The site on dihydrofolate reductase from Actinomycetota posed a mixed chemical problem. Much of it was loop, with exposed backbone groups, and acidic and basic side chains lay among aromatic and aliphatic ones. A binder had to cover the nonpolar surface while replacing the hydrogen bonds to water that any buried polar group would lose. All structures and binding outcomes described here came from computation, and none was measured.

Target sequence: MQQQDPNLTRFSPAPGSAPALTSADAYHRRDAETGGYALSKVVADISVSLDGFATGPDPDIEHGLGRGGELLHAWARRPTDIDARLLETATAATGALVMGRRTFQVVDGPYGWSETRGYGARGPHRTPPVYVVTHEPPATVRLTGRYTFVTGGLIEAVTRARAAAGNADTVIMGGAATIRQAVDGGLLDELRLHLAPILLGSGTPLFAHARPCQWEPSEVHFSPLATHLTYHPLT

Starting minibinder, 76 residues: MSEFERIFQKLLEKAKGIPEEDFEAAHEAMKKILEEQERMLAESGLSEAEKKELRRRLHEELMKNHPDAGYGIEGH

Modelled complex:
Amino acid sequence: MQQQDPNLTRFSPAPGSAPALTSADAYHRRDAETGGYALSKVVADISVSLDGFATGPDPDIEHGLGRGGELLHAWARRPTDIDARLLETATAATGALVMGRRTFQVVDGPYGWSETRGYGARGPHRTPPVYVVTHEPPATVRLTGRYTFVTGGLIEAVTRARAAAGNADTVIMGGAATIRQAVDGGLLDELRLHLAPILLGSGTPLFAHARPCQWEPSEVHFSPLATHLTYHPLT
Amino acid sequence: MSEFERIFQKLLEKAKGIPEEDFEAAHEAMKKILEEQERMLAESGLSEAEKKELRRRLHEELMKNHPDAGYGIEGH
């Protein structure tokens, strides 16, 4: 069967619905090959506790993941072999990033990213462009030249990030509220969850108040530091 | 050695004491280093552009060499 390469989540200037599938470019889900053939995707990628929290309680710029939330990212800080392969795969596939205001404050804060470290960084001056959803752009930034501040909302941010990413993926890497908006708006082709083996008991719930919807699992990878889950929406 | 480089090297020497594989201790050590940075910069004759550059260079070295000291690494 011949398949063309439809993009299931094309964005328009109109408010946030995903386009319906079309027969004109017969979409397909073939991949598993090198990045030279895979469809570009809009992806949400975030770590979460067993009990559903994306941060522990009381996150701020000094403790960006809240109390006890440092453990959510242990898999990425000191990765095992499978964790490191997943980080490398995500880095290679990422063409642009989207994040909310609170995530921006953490990654641009004194304990956050550097010029060589951060999601999708491939080395000095080889980092994906970052689109930050905020009602009000900040007065100053620490990591110059990386951010575009978007005041028109998440759909605008994703549209611009996709244009910048070209054939590579657009990744919404946090926070919880931004990812919930992406889910509710039907913007995602893929949801990647890194399920840390901890109970936080409280914090920022990842999917509080999400509209009911169903997802199909497509990949599972086990490590001692996280269970890595990939889901896509049911059509 | 310029005042910039003298301050930078002193802060890097303190960074050698950042503990590894203990997230809370590494974070607290980095906090102390950043506090010392601001104290030394406030007492310095460096321009605001030079202070910004020193902060940039130090943060880069800290995050590169001490992954347990900060947040916001890959795979959020």
């Amino acid at each position: 069967m011949q398949q063309q390469d439809p993009n299931l989540t094309r964005f328009s200037p109109a408010p946030g619905s995903a386009p319906a599938l079309t027969s004109a470019d017969a979409y397909h889900r073939r991949d598993a090959e090198t990045g030279g053939y895979a469809l570009s995707k809009v992806v949400a990628d975030i770590s979460v506790s067993l009990d559903g929290f994306a941060t522990g309680p009381d996150p701020d710029i000094e403790h960006g993941l809240g109390r006890g939330g440092e453990l959510l990212h242990a898999w990425a800080r000191r990765p095992t072999d499978i964790d490191a392969r997943l980080l490398e795969t995500a880095t290679a596939a990422t063409g642009a990033l989207v994040m909310g205001r609170r995530t921006f404050q953490v990654v641009d804060g004194p304990y956050g990213w550097s010029e060589t470290r951060g999601y999708g960084a491939r080395g000095p001056h080889r980092t994906p462009p970052v689109y930050v959803v905020t009602h009000e752009p900040p007065a100053t930034v620490r990591l110059t030249g990386r951010y575009t501040f978007v005041t028109g909302g998440l759909i605008e941010a994703v549209t611009r990030a996709r244009a910048a990413a070209g054939n590579a993926d657009t990744v919404i890497m946090g926070g919880a509220a931004t990812i919930r908006q992406a889910v509710d708006g039907g913007l995602l082709d893929e949801l990647r969850l890194h399920l840390a083996p901890i109970l936080l008991g409280s914090g920022t719930p990842l999917f509080a108040h999400a509209r009911p919807c169903q997802w199909e699992p497509s990949e599972v990878h086990f490590s001692p530091l996280a269970t890595h889950l990939t889901y896509h929406p049911l059509t | 050695m310029s005042e910039f480089e003298r301050i930078f090297q002193k802060l890097l020497e303190k960074a050698k004491g950042i503990p590894e594989e203990d997230f809370e201790a590494a974070h607290e050590a980095m906090k102390k280093i950043l506090e010392e940075q601001e104290r030394m910069l406030a007492e310095s004759g460096l321009s605001e552009a030079e202070k910004k550059e020193l902060r940039r260079r130090l943060h880069e070295e800290l995050m590169k060499n001490h992954p347990d000291a900060g947040y916001g690494i890959e795979g959020h």

The binder approached the site with its second and third helices and a C-terminal loop. Each variant was built on, and compared with, the best design up to that point, called the baseline.

## Variant 1

H27Y/E74V was predicted to weaken binding. Binder H27, in helix 2, had rested against target Y111 and hydrogen-bonded to the backbone of target E62; the tyrosine lay against target I61 and Q105 instead. In the binder's terminal loop, E74 had contacted target Y119, whereas valine only grazed its surroundings. The whole binder also moved, breaking the salt bridge from its K31 to target E62. That rearrangement may have been the cost, though either edit could have caused it. The starting design remained the baseline.

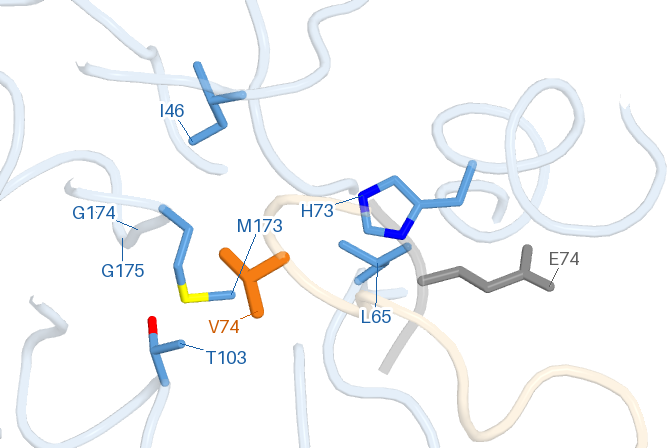
E74V near target L65, H73, T103 and M173, with the old binder laid onto the new pose; in all close-ups the old side chain is gray, the new one orange and target residues blue. Each close-up shows one of several predicted models, with close polar atoms joined by dashes; some don't hold up in repeat predictions, and the text doesn't count them.

## Variant 2

For Y71F/G75D, the prediction was much weaker binding. Binder Y71 had lain against target E62, H63, L65 and E70, with a backbone-to-backbone hydrogen bond to target Y111, while binder G75 had made only glancing contacts. The variant could not be placed reliably on the target, so no new contacts could explain the result. Removing the tyrosine hydroxyl or replacing a flexible glycine with a charged residue might each have disturbed the loop. Neither edit was kept.

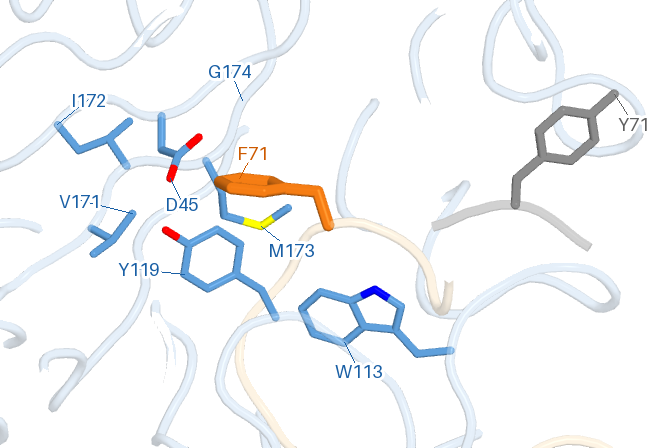
Y71F, with the variant laid onto the earlier design's pose and target D45, W113, Y119 and M173 drawn.

## Variant 3

I73F/E74L was predicted to strengthen binding. Binder I73 had scarcely reached the target, but phenylalanine settled against target L65, H73, A76 and R77. Leucine at binder position 74 traded the glutamate's contact with target Y119 for contacts with target L65, V106 and V107, and its backbone hydrogen-bonded to target W113. Binder H59 and Y71 also gained hydrogen bonds to the target backbone.

A broad ring and an uncharged, branched side chain plausibly covered this largely nonpolar patch better than the pair they replaced, although their separate contributions were unknown. Both edits entered the baseline.

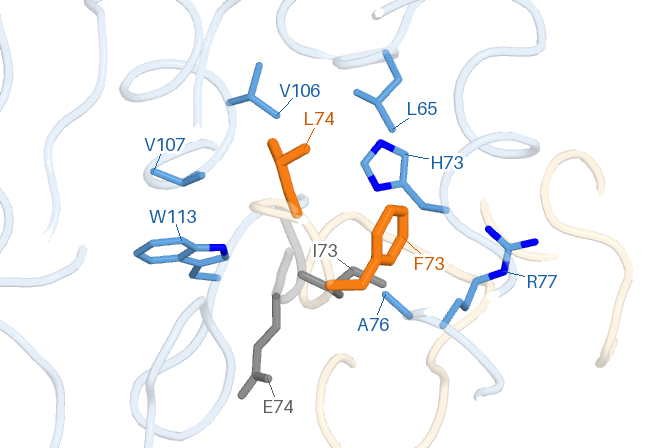
I73F/E74L among target L65, H73, A76, R77, V106, V107 and W113, with the old binder laid onto the new pose.

## Variant 4

With H27R/R56S, binding was predicted to strengthen. Arginine at binder position 27 kept the histidine's contacts with target Y111 and the E62 backbone, and added a salt bridge to target E70. Its length and positive charge appeared to suit this acidic stretch. Nearby, binder F23 gained contact with target L71, binder E24 hydrogen-bonded to target H63, and binder L34 reached target P110.

In helix 3, R56S gave up a salt bridge to target E115. That pairing was evidently dispensable in this combination, but the serine was not shown to help by itself. Both edits were carried forward into the new baseline.

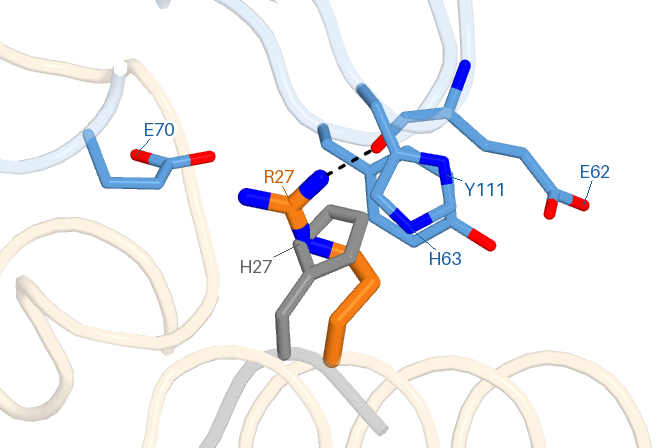
H27R beside target E62, H63, E70 and Y111.

## Variant 5

R27Y/P67S was predicted to weaken binding sharply. Tyrosine could not reproduce the salt bridge from binder R27 to target E70. Binder P67 had leaned against target R77 and hydrogen-bonded to it through the backbone, and serine may have loosened a loop that proline restrained. These remained inferences, because no dependable model of the complex emerged. The baseline was unchanged.

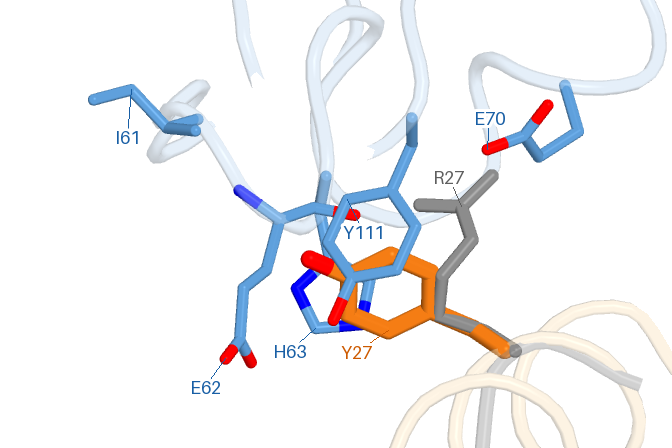
R27Y, with the variant laid onto the earlier design's pose near target I61, E62, H63, E70 and Y111.

## Variant 6

A large loss of binding strength was predicted for E60Q/D68Q. Binder E60, in helix 3, had hydrogen-bonded to target S114 and T116, including the T116 backbone; glutamine merely rested against T116. Binder D68, in the loop, had formed salt bridges with target R77 and R78, and its replacement only brushed R77. Amides lack the charge of carboxylates and are weaker hydrogen-bond acceptors, which probably mattered at one or both positions. The variant was set aside.

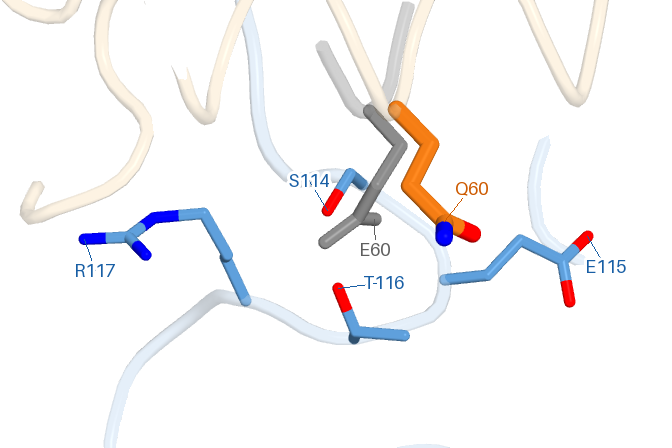
E60Q next to target S114, E115, T116 and R117.

## Variant 7

D68R/H76V was predicted to weaken binding considerably. Arginine at binder position 68 replaced the aspartate's salt bridges with a positive charge close to target R78, a likely source of repulsion. At the binder's C terminus, valine retained the histidine's contacts with target W75, L87 and Y119, but lost the backbone hydrogen bond to target H73 and part of the bonding to target S47. The bridge from binder R27 to target E70 disappeared too, so the changes reached beyond the edited positions. The baseline stood.

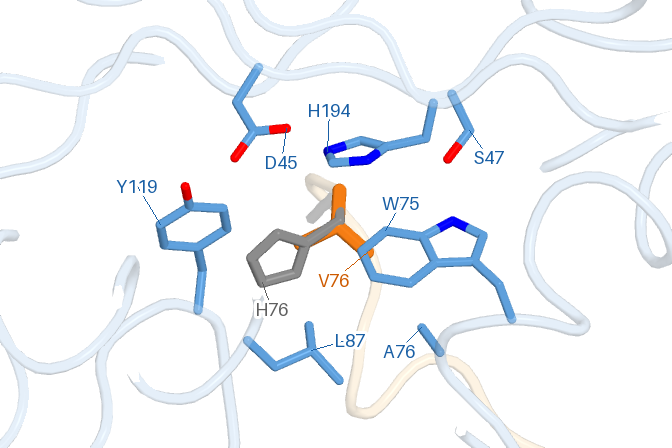
H76V among target S47, W75, A76, L87 and Y119.

## Variant 8

Binding was predicted to weaken greatly with E60R/L74A. Binder E60 had accepted hydrogen bonds from target S114 and T116, a role that arginine's side chain could not fill. Alanine was probably too short to cover target L65 and V106 as binder L74 had. The variant's position on the target was too uncertain to check either explanation, and the edits were dropped.

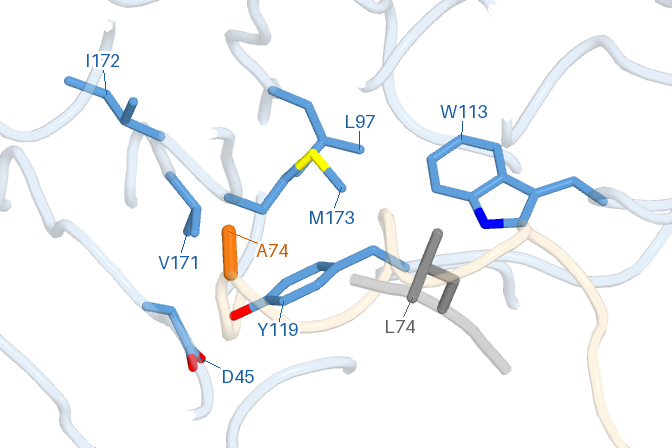
L74A, with the variant laid onto the earlier design's pose and target D45, W113, Y119 and M173 drawn.

## Variant 9

R27Q/F73Q was predicted to weaken binding substantially. Glutamine at binder position 27 only skimmed target E62 and H63, losing the arginine's backbone hydrogen bond, its salt bridge and its contact with target Y111. At binder position 73, glutamine still met target A76 but no longer target H73 or R77. A neutral amide apparently supplied neither the charge of the one residue nor the flat surface of the other. Neither edit was retained.

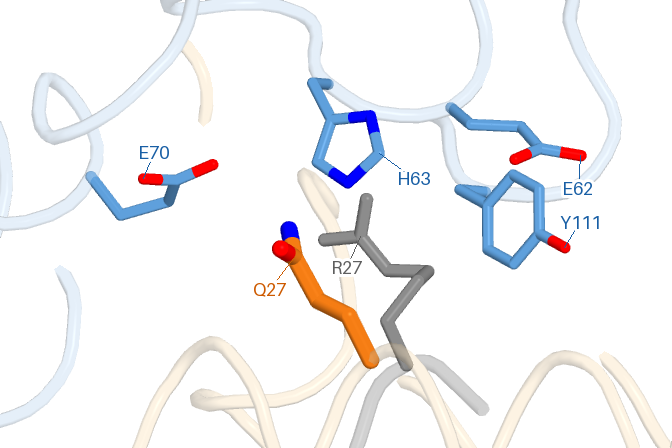
R27Q near target E62, H63, E70 and Y111.

## Variant 10

The prediction for H59L/Y71N was far weaker binding. Binder H59, in helix 3, had hydrogen-bonded to target R142 and the backbone of target G112 and W113, and leucine had no polar side-chain atoms to offer them. Binder Y71 had spread across target G64, L65, E70, V106 and Y111, hydrogen-bonding to E70 and the G64 backbone. Asparagine probably lacked that reach. No trustworthy arrangement was obtained to show which edit mattered more, and the baseline was kept.

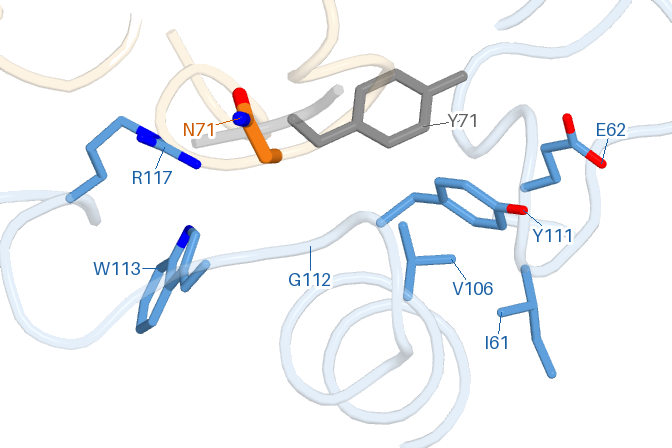
Y71N with target E62, V106, Y111, G112 and W113.

## Variant 11

F23M/R27F, both in helix 2, was predicted to weaken binding markedly. Methionine preserved the contacts of binder F23 with target E70 and R77 but missed target L71. Phenylalanine at binder position 27 still lay against target Y111, yet made no polar bond to target E62 or E70. Together with the tyrosine variants, this suggested that a large aromatic ring was a poor substitute for bonding to the acidic stretch. The pair was discarded.

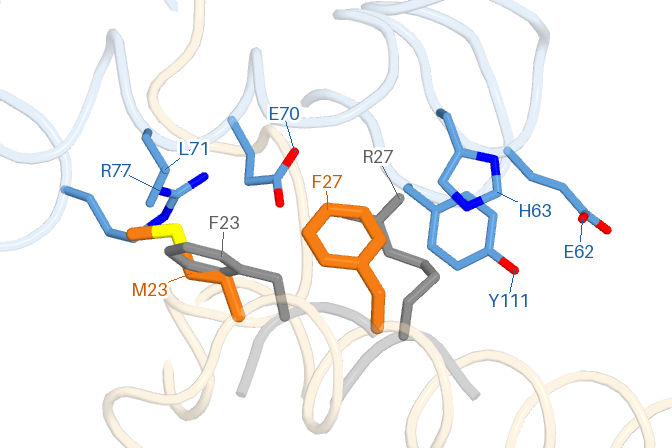
F23M/R27F beside target E62, E70, L71, R77 and Y111.

## Variant 12

Much weaker binding was predicted for E20L/L74W. Binder E20, a loop residue, had been only marginally near target R78, and leucine found no consistent partner. Tryptophan at binder position 74 lay against target A76 and L87, abandoning the leucine's contacts with target L65 and V106 and its backbone bond to target W113. Binder P67 also lost hold of target R77. The indole was perhaps too bulky for the leucine's place and displaced the loop. The baseline did not change.

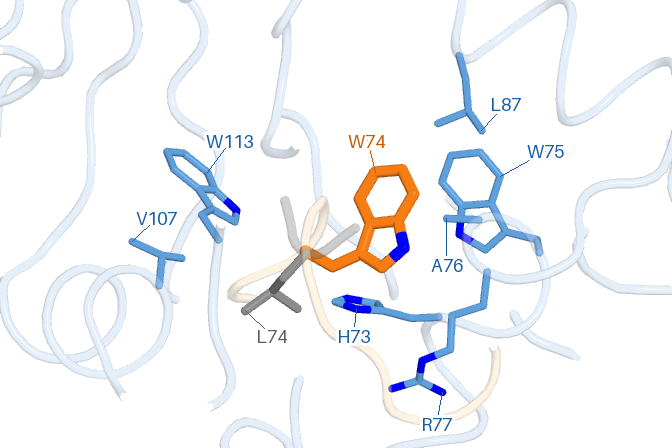
L74W among target H73, W75, A76, L87, V107 and W113.

## Variant 13

H59Q/G72Y was predicted to weaken binding by a wide margin. Glutamine at binder position 59 kept the histidine's hydrogen bonds to target G112, W113 and R142, but no longer lay against Y111 or R142. In the binder's loop, G72 had lightly touched the target, and tyrosine added contact with target W113. Meanwhile, binder E60 lost its bond to the target T116 backbone. The contacts did not clearly account for so large a drop; losing the histidine ring or crowding the glycine's position might have contributed. The variant was not adopted.

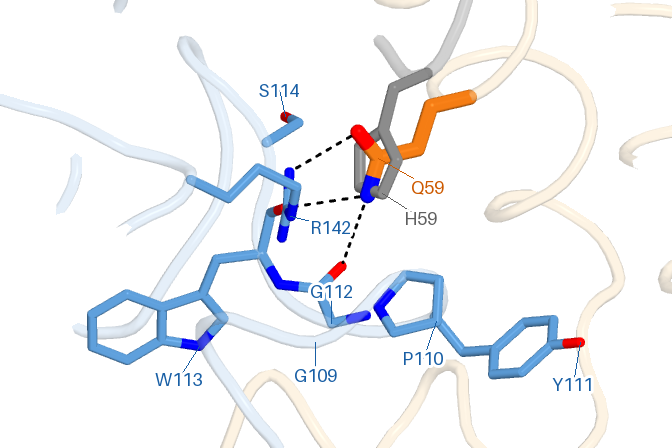
H59Q beside target Y111, G112, W113, S114 and R142.

## Variant 14

With F23L/H76Q, predicted binding weakened steeply. Leucine at binder position 23 reached target E70 but not L71 or R77, covering less than the phenylalanine had. At binder position 76, glutamine hydrogen-bonded to target T91 and gave up the histidine's contacts with target S47, H73, W75, L87 and Y119. The new bond seemed a poor exchange for a well-seated C terminus. Both edits were left behind.

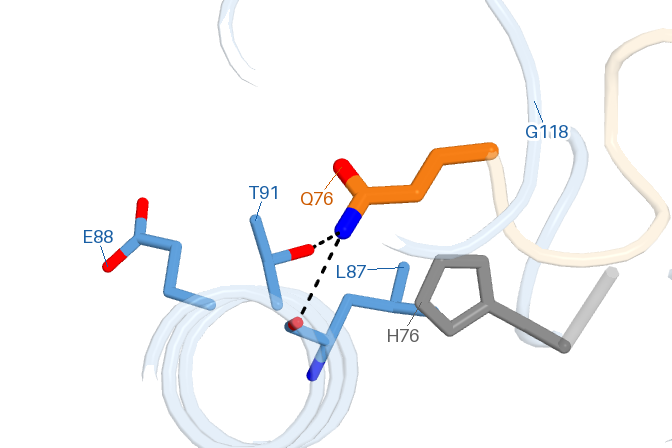
H76Q near target L87, E88, T91 and G118, with the old binder laid onto the new pose.

## Variant 15

E24T/P67W was predicted to weaken binding severely. Binder E24, in helix 2, had hydrogen-bonded to target H63, and binder P67 had engaged target R77, but neither replacement made a persistent contact. Threonine was probably too short, and tryptophan may have altered the loop's shape. Binder F73 gained contacts with target V106 and V107, while binder R27 lost its bridge to target E70. The baseline was retained.

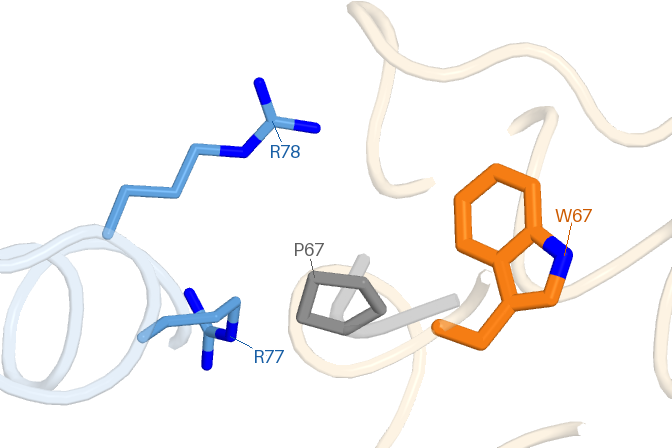
P67W near target R77 and R78.

## Variant 16

For Y71W/L74M, binding was predicted to weaken a great deal. Tryptophan at binder position 71 kept only the backbone bond to target Y111, losing the tyrosine's other contacts, including those with target G64 and E70. Methionine at binder position 74 formed a backbone bond to target Y119 but left target L65, V106 and W113. Both replacements were hydrophobic, suggesting that this loop needed particular shapes as well as nonpolar surface. Neither was carried forward.

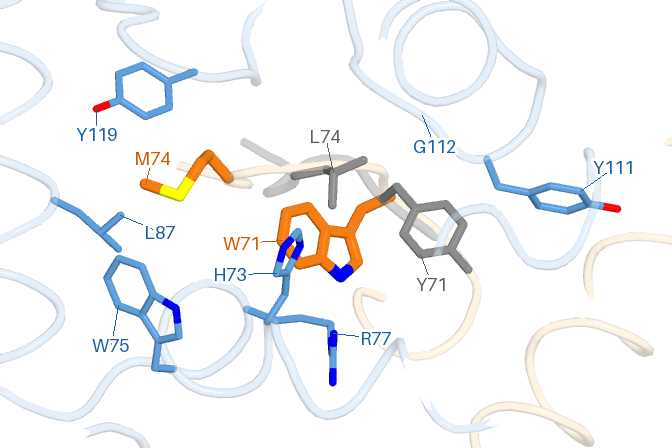
Y71W/L74M with target H73, W75, R77, Y111, G112 and Y119.

## Variant 17

R27H/L74I was predicted to weaken binding. Restoring histidine at binder position 27 preserved the contacts with target Y111 and the E62 backbone but removed the salt bridge to target E70. Binder F23 lost target L71 and R77, and binder E24 lost target H63. Isoleucine at binder position 74 reproduced the leucine's contacts and added target V107. The loss therefore seemed more likely to lie in helix 2, although the edits were not separated. The baseline stayed in place.

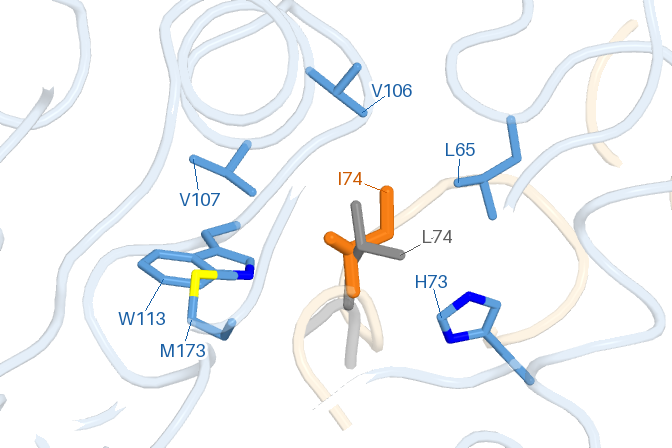
L74I among target L65, H73, V106, V107, W113 and M173.

## Final design

The best design overall was variant 4, carrying H27R/R56S/I73F/E74L. It was predicted to bind far more strongly than the starting design, and its interface was modelled with confidence.

Final sequence: MSEFERIFQKLLEKAKGIPEEDFEAAREAMKKILEEQERMLAESGLSEAEKKELRSRLHEELMKNHPDAGYGFLGH

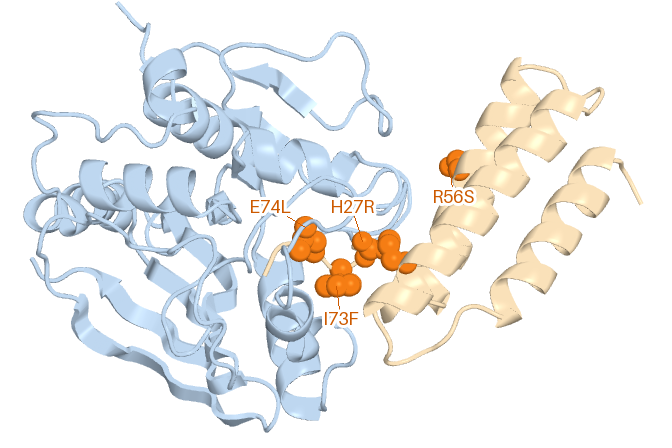
The whole final complex, with the target pale blue, the binder pale orange and side chains that differ from the start shown as orange spheres.

## What the predictions favored

Because edits came in pairs, preferences at individual positions were inferred. In binder helix 2, the predictions favored a long cation at position 27 to reach target E70, phenylalanine at 23, and glutamate at 24 for target H63. Binder K31 paired with target E62, while binder M30, L34 and helix 3's M63 covered target Y111. Helix 3 also favored histidine at 59 and a carboxylate at 60 against the target loop from Y111 to T116, and could do without arginine at 56.

In the binder's terminal loop, the predictions favored P67 and an acidic residue at 68 facing target R77 and R78, tyrosine at 71, phenylalanine at 73, and histidine at 76. Position 74 suited a medium-sized branched hydrophobe against target L65 and V106; leucine was retained, and isoleucine made similar contacts.

The changes to avoid, according to the predictions, were neutralizing or reversing the acids at binder positions 60 and 68, placing tyrosine, phenylalanine or glutamine at 27, putting a small or very bulky residue at 74, and giving the loop glycines at 72 and 75 large or charged side chains.